User: The target is bacterial D-alanine--poly(phosphoribitol) ligase subunit 2.

Target sequence: METLLKILAELRPDVDFEENKELVDSGELDSFDIVSLVGELCEAYEIQIGAEDIIPENFNSVEAIMALVKRLQED

Starting minibinder: MATLEEKAEKFLALLREALEELKRDGGDRETARDAFEEALAQAGIDEEDFWEILREYGDEIFELFAEIRRAVR

The predicted pose of the binder on its target:
């Protein structure tokens, strides 16, 4: 969790990630943010995020992002 | 209207140009963001296209983006 929050704060220090549950759907995170986030998650957690997981639903909240990471770490 | 493949190829080409410029001239994260958004606009990629392109062409995009992240200061 700490690593994820650090990544998000460095990516967008202006965004309240814990309050927003529609980060992607609201447009709060843009396309550049999404690509940056996926790349940083893969590096920090040593995971691979595949095509089936690249959907807005997995990135709309901190909880969704962390759940994705935890699931992929158990693979 | 351009196909998803044509949009993706144009986007990647524009990103490669931006990477070479960043390597040569330097830049920060906002420089990279501006180049990324300009590439999307020039390739005609809307939000739906972007997610599909990312799913279909993600390996190339992420590899190139990792290079871009390393090039910014």
């Amino acid at each position: 969790m700490e690593t994820l929050l650090k990544i998000l704060a460095e990516l967008r220090p202006d965004v309240d990630f814990e309050e927003n549950k529609e980060l992607v759907d609201s447009g709060e995170l843009d396309s550049f943010d999404i690509v940056s986030l996926v790349g940083e998650l893969c590096e920090a957690y040593e995971i691979q995020i595949g095509a089936e997981d690249i959907i807005p639903e997995n990135f709309n909240s901190v909880e969704a992002i962390m759940a994705l990471v935890k699931r992929l770490q158990e693979d | 209207m351009a196909t998803l493949e044509e949009k993706a190829e144009k986007f990647l080409a524009l990103l490669r140009e931006a990477l070479e410029e960043l390597k040569r001239d330097g830049g920060d994260r906002e420089t990279a963001r501006d180049a990324f958004e300009e590439a999307l606009a020039q390739a005609g990629i809307d939000e739906e296209d972007f997610w599909e392109i990312l799913r279909e062409y993600g390996d190339e995009i992420f590899e190139l983006f990792a290079e871009i992240r390393r090039a910014v200061r």

Reply: Every structure and effect here comes from a computed prediction of the complex, not a measurement.

User: How does the first trial, Arg29Gly/Glu37Tyr/Arg69Lys in the binder, affect complex formation?

Reply: It is predicted to have little effect, so the start remains the working design. Tyr37 replaces an acid near the target's acidic Asp30 and hydrogen-bonds to that residue and the neighbouring backbone. But Gly29 loses touch with target Glu10 and Phe32, and Lys69 lacks arginine's salt bridge to target Glu43. These effects may cancel.

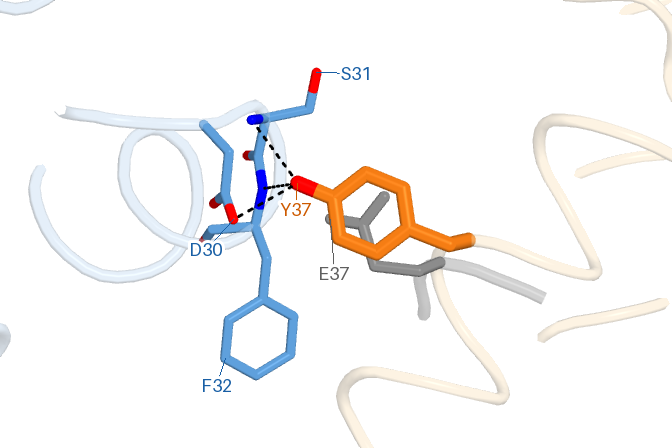
Glu37Tyr beside target Asp30, Ser31 and Phe32, with the old side chain gray, the new one orange and target residues blue. These views use one predicted model apiece and draw its polar contacts as dashes; some don't hold up in repeat predictions, and the text doesn't count them.

User: Would Glu37Phe/Phe65Met/Arg69Lys be a gain or a loss?

Reply: Neither, by prediction. Phe37 lies against target Asp30, Ser31 and Phe32. Met65 keeps the target's Phe32 and Val35 but not Ser36, while Lys69 pairs with target Glu40 instead of Glu43. Binder Arg33 loses its salt bridge to target Asp33.

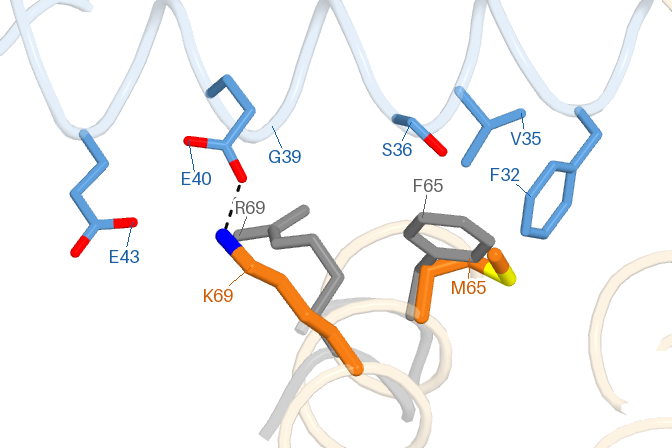
Phe65Met and Arg69Lys near target Phe32, Val35, Glu40 and Glu43.

User: Does Arg33Tyr/Glu47Tyr/Phe65Gln lose or gain affinity?

Reply: Predicted affinity stays about level. Tyr33 trades salt bridges with target Asp30 and Asp33 for a hydrogen bond to Asp30, also removing a positive charge near target Arg12. Gln65 still covers target Phe32 and Val35 and hydrogen-bonds to Ser36. Position 47 contributes little contact either way.

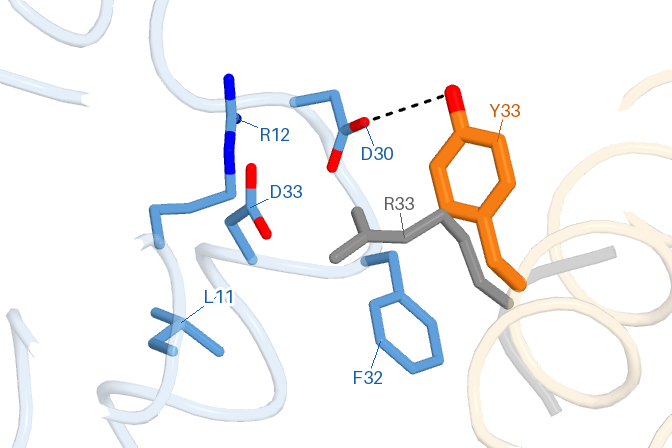
Arg33Tyr among target Arg12, Asp30, Phe32 and Asp33.

User: Does Phe36Ser/Phe50Ser/Arg55Phe improve binding?

Reply: No, predicted binding worsens. Both original phenylalanines cover target Val35, and neither serine reaches it, though Ser50 hydrogen-bonds to target Ser31. Phe55 cannot supply arginine's hydrogen bond to the backbone of target Ile54. Lost hydrophobic cover probably contributes.

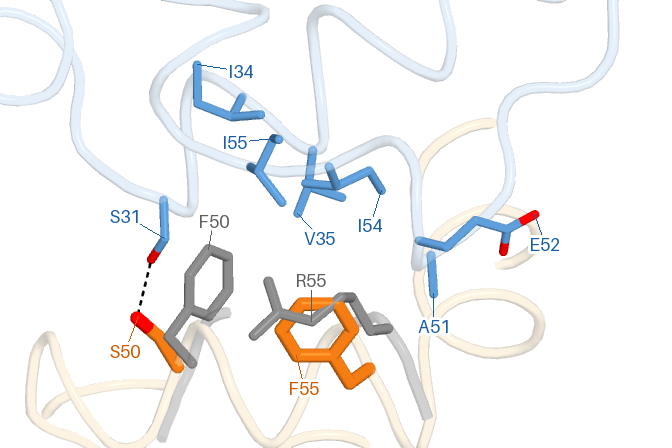
Arg55Phe and Phe50Ser near target Ser31, Val35, Ala51 and Ile54.

User: What happens to affinity with Phe50Ser/Trp51Thr/Arg69Tyr?

Reply: Predicted affinity falls sharply, and the binder cannot be placed reliably. Trp51, on the binder's third helix, normally spans target Val24, Ile34, Ile54, Ile55, Pro56 and Phe59. Threonine seems too small for that hydrophobic patch, though the Phe50 ring and Arg69 charge disappear too.

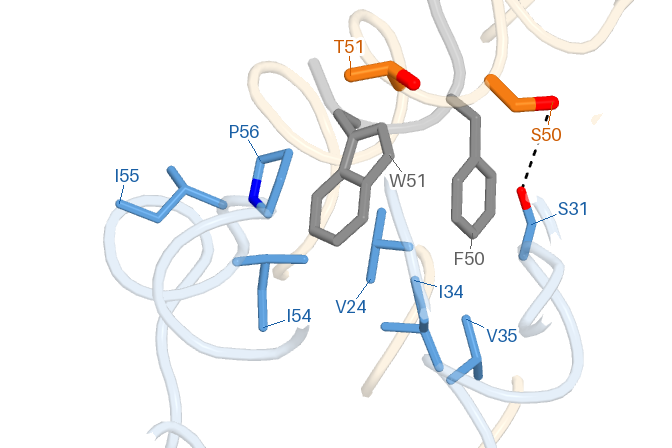
Trp51Thr and Phe50Ser with target Val24, Ile34, Val35, Ile54 and Pro56.

User: Is Arg33Tyr/Arg55Met/Phe65Asp neutral?

Reply: No, it is predicted to be detrimental. Met55 loses the backbone bond to target Ile54, and Asp65 puts a charge against target Val35 while leaving Phe32. Tyr33 behaves as in the neutral third trial, so the other two swaps are likelier causes.

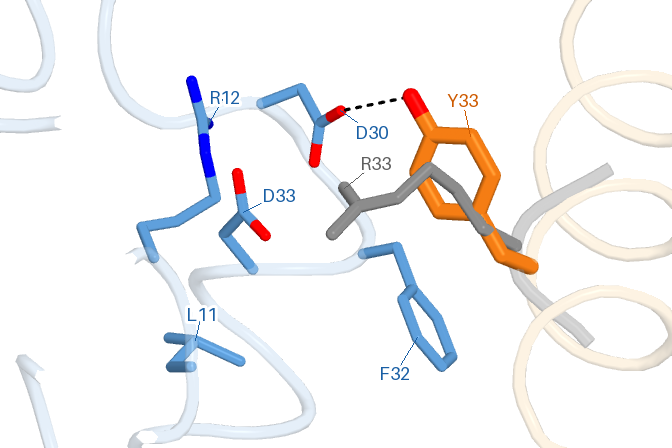
Arg33Tyr beside target Arg12, Asp30, Phe32 and Asp33.

User: What does Ala18Leu/Glu37Met/Phe65Met do to complex formation?

Reply: Complex formation is predicted to be favoured, and this becomes the working design. Met37 rests on target Asp30 and Ser31, plausibly relieving the acid's repulsion. Met65 retains target Phe32 and Val35, while position 18 has no lasting target contact before or after. No swap can be credited alone.

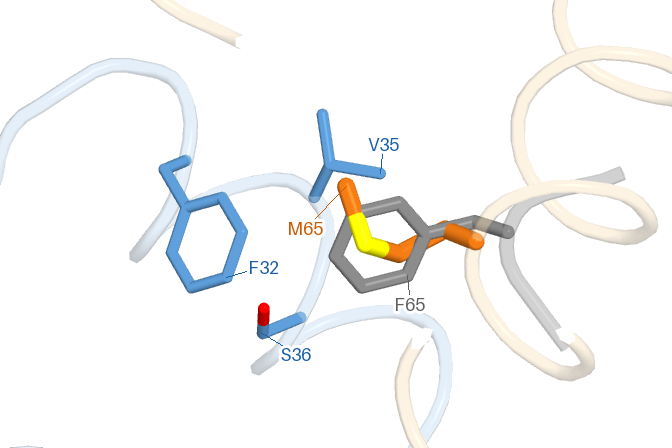
Phe65Met beside target Phe32, Val35 and Ser36.

User: Is Phe36Trp/Met37Ile/Phe50Tyr a gain or a loss?

Reply: Neither is predicted, so the working design stands. Trp36 covers target Ser31, Phe32 and Val35 just as phenylalanine does, suggesting room for a larger ring. Ile37 keeps only target Asp30. Tyr50 exchanges contact with target Ile34 and Val35 for a hydrogen bond to the Ser31 backbone.

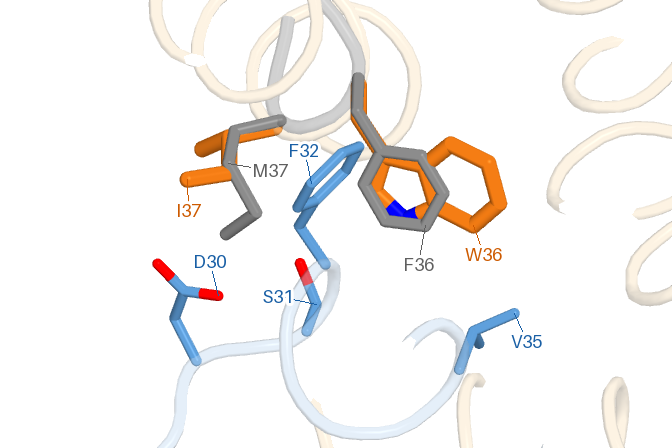
Phe36Trp and Met37Ile against target Asp30, Ser31, Phe32 and Val35.

User: Does Arg29Phe/Arg33Tyr/Trp51Ser gain or lose affinity?

Reply: It loses heavily in the prediction, with no dependable arrangement of the complex. Both arginines' polar contacts are at stake, but each position has changed in a neutral trial. That points toward small, polar Ser51 leaving the target's hydrophobic patch uncovered.

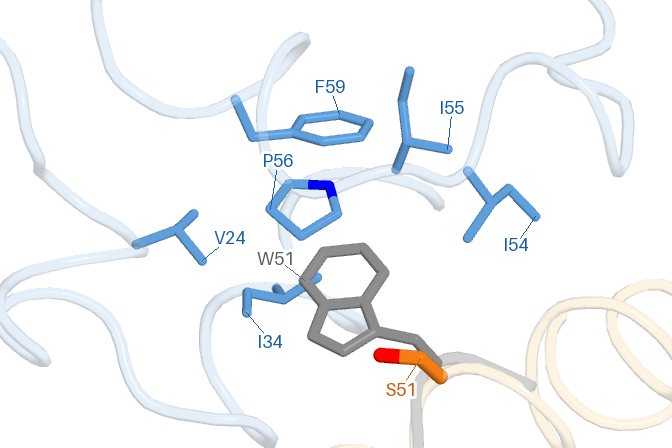
Trp51Ser, laid onto the earlier design's pose, near target Val24, Ile34, Ile54, Pro56 and Phe59.

User: Does Met37Phe/Leu54Phe improve binding?

Reply: No, modelled binding is worse. Phe37 adds contact with target Phe32, and Phe54 adds target Val38. Meanwhile, binder Arg29 loses its backbone bond to target Glu10, and binder Ala32 leaves target Phe32. The bulkier rings may disturb the fit, but the contacts don't settle it.

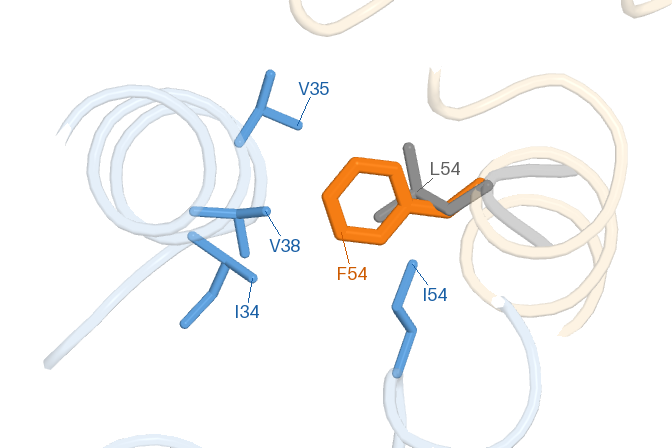
Leu54Phe among target Ile34, Val35, Val38 and Ile54.

User: What happens to affinity with Arg29His/Phe36Lys/Met37Thr?

Reply: Predicted affinity drops steeply. Lys36 only grazes target Phe32, abandoning Ser31 and Val35; a charged chain seems a poor substitute for a ring here. His29 holds no lasting contact, Thr37 touches target Phe32 instead of Asp30 and Ser31, and binder Arg33 loses its bridge to target Asp30.

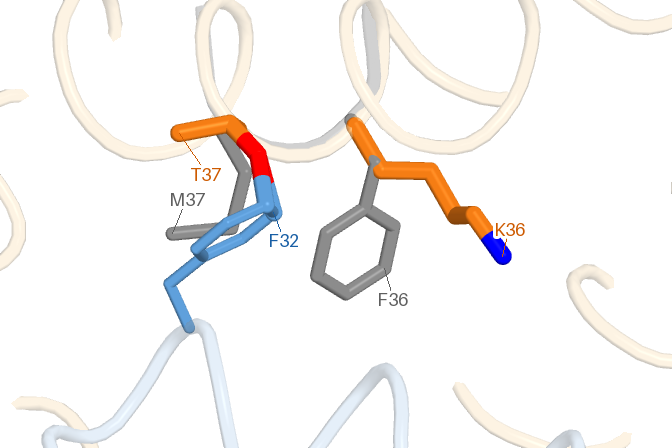
Phe36Lys and Met37Thr near target Phe32, with the old binder laid onto the new pose.

User: Is Trp51Leu/Arg69Ala neutral?

Reply: No, the prediction is worse. Leu51 merely brushes target Ile54, suggesting that hydrophobicity without tryptophan's breadth is insufficient. Ala69 also gives up the working design's salt bridges to target Glu40 and Glu43.

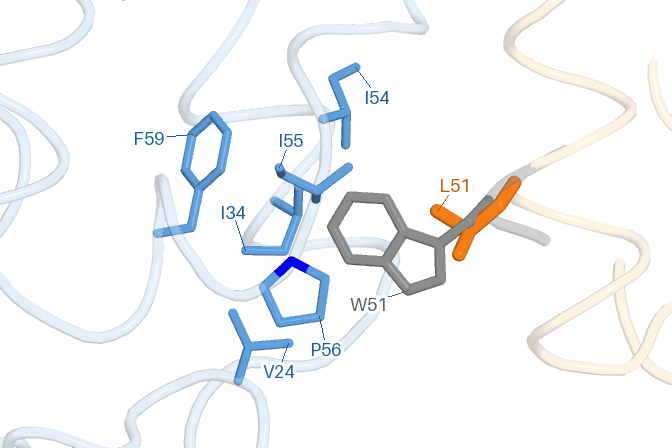
Trp51Leu facing target Val24, Ile34, Ile54, Ile55, Pro56 and Phe59.

User: How does Phe50Ser/Trp51Ile/Phe62Val affect complex formation?

Reply: It is predicted to be strongly disfavoured. Three aromatic side chains shrink together, leaving only glancing contacts with target Ser31, Val38, Ile54 and Pro56. Binder Arg55 also loses its hold on target Ile54. Too little bulk probably remains to cover this surface.

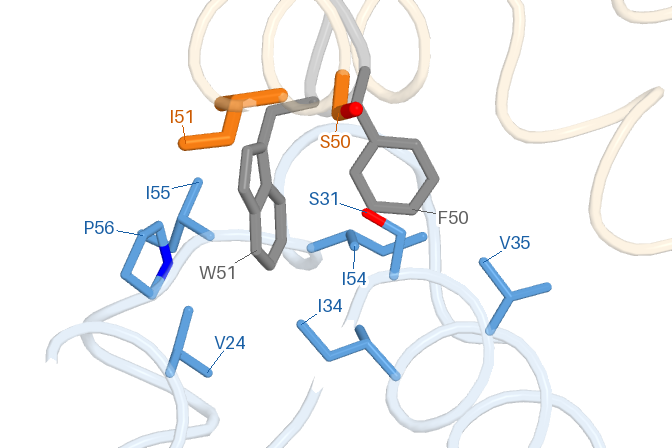
Trp51Ile and Phe50Ser near target Ser31, Ile34, Val35, Ile54 and Pro56.

User: Would Ala32Phe/Arg33Trp/Phe36Leu be a gain or a loss?

Reply: A large predicted loss, with the binder shifting position. All three original residues touch target Phe32. Afterwards, the binder's Phe32 and Leu36 make no stable contact, and Trp33 lies on target Ser36, without arginine's salt bridges. Crowding around the target's ring may force the move.

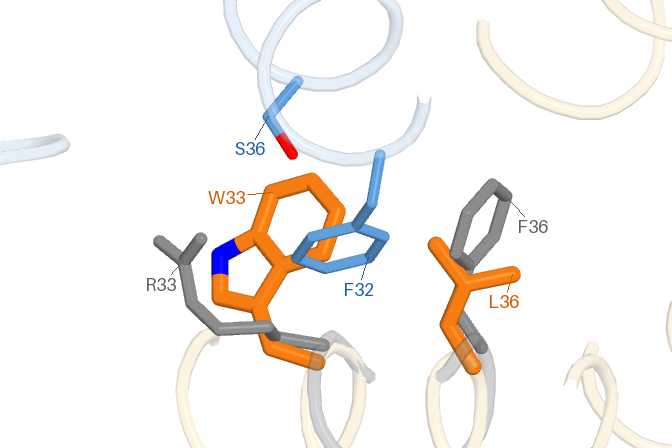
Arg33Trp and Phe36Leu near target Phe32 and Ser36, with the old binder laid onto the new pose.

User: Does Leu19Val/Arg29Glu/Arg69Lys lose or gain affinity?

Reply: It gains predicted affinity and becomes the working design. Lys69 gives up the salt bridges, instead lying on target Phe32 and hydrogen-bonding to Ser36. Glu29 keeps target Phe32 but loses the Glu10 backbone bond, and position 19 stays off the interface. The contacts don't clearly explain the gain, especially since Lys69 also appears in two neutral trials.

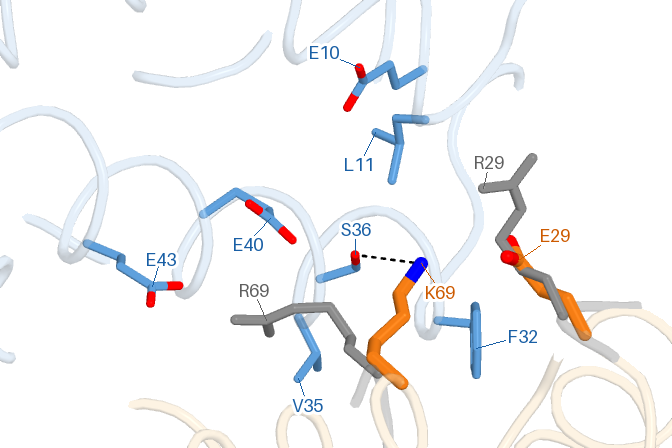
Arg69Lys and Arg29Glu near target Glu10, Phe32, Ser36, Glu40 and Glu43.

User: Does Gly58Pro/Phe62Leu improve binding?

Reply: Yes, as predicted here, and both swaps join the working design. Leu62 keeps target Val35 and Val38 but releases Ile54, which Pro58 now lightly touches. Binder Leu54 regains contact with target Val35, lost in the previous trial. Proline may stiffen the start of the fourth helix, or leucine may fit more snugly.

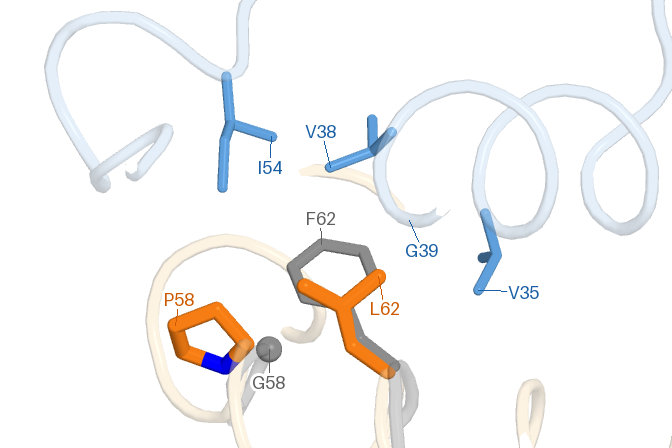
Phe62Leu and Gly58Pro near target Val35, Val38 and Ile54.

User: What happens to affinity with Ala8Gly/Leu54Phe?

Reply: Predicted affinity holds steady, so neither swap is kept. Position 8 has no lasting target contact. Phe54 again reaches target Val38, but binder Leu62 loses target Val35, so the larger ring may simply redistribute packing.

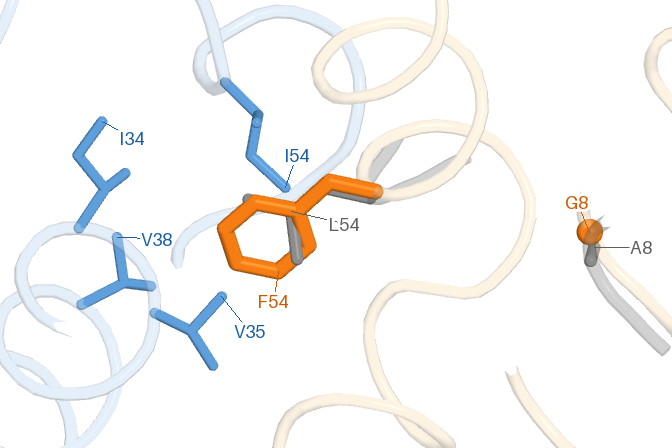
Leu54Phe and Ala8Gly, with target Ile34, Val35, Val38 and Ile54.

User: Which design is best overall, and what does this target want?

Reply: The best carries Ala18Leu/Leu19Val/Arg29Glu/Glu37Met/Gly58Pro/Phe62Leu/Phe65Met/Arg69Lys. It is predicted to bind far better than the start, with a confidently modelled interface.

Final sequence: MATLEEKAEKFLALLRELVEELKRDGGDEETARDAFMEALAQAGIDEEDFWEILREYPDEILELMAEIKRAVR

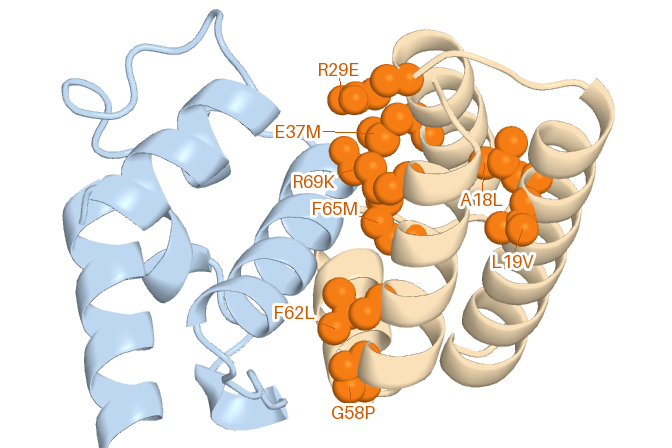
The final complex, target pale blue and binder pale orange, with side chains that differ from the start as orange spheres.

The predictions favour broad hydrophobic cover: tryptophan at binder position 51 for the patch around target Ile34, Ile54 and Phe59, and aromatic rings at 36 and 50 beside target Ser31 and Val35. Leucines at 54 and 62 and methionine at 65 suit the target helix bearing Phe32, Val35 and Val38.

Around that core, they favour uncharged Met37 beside target Asp30, Arg55 for the target's Ile54 backbone, and Lys69 by target Ser36. Binder Arg33 pairs with target Asp30 and Asp33, though tyrosine can be tolerated there.

They argue against shrinking binder Trp51, making position 36 small or charged, putting serine at 50 or an acid at 65, and crowding target Phe32. Because the swaps come in groups, each preference is an inference.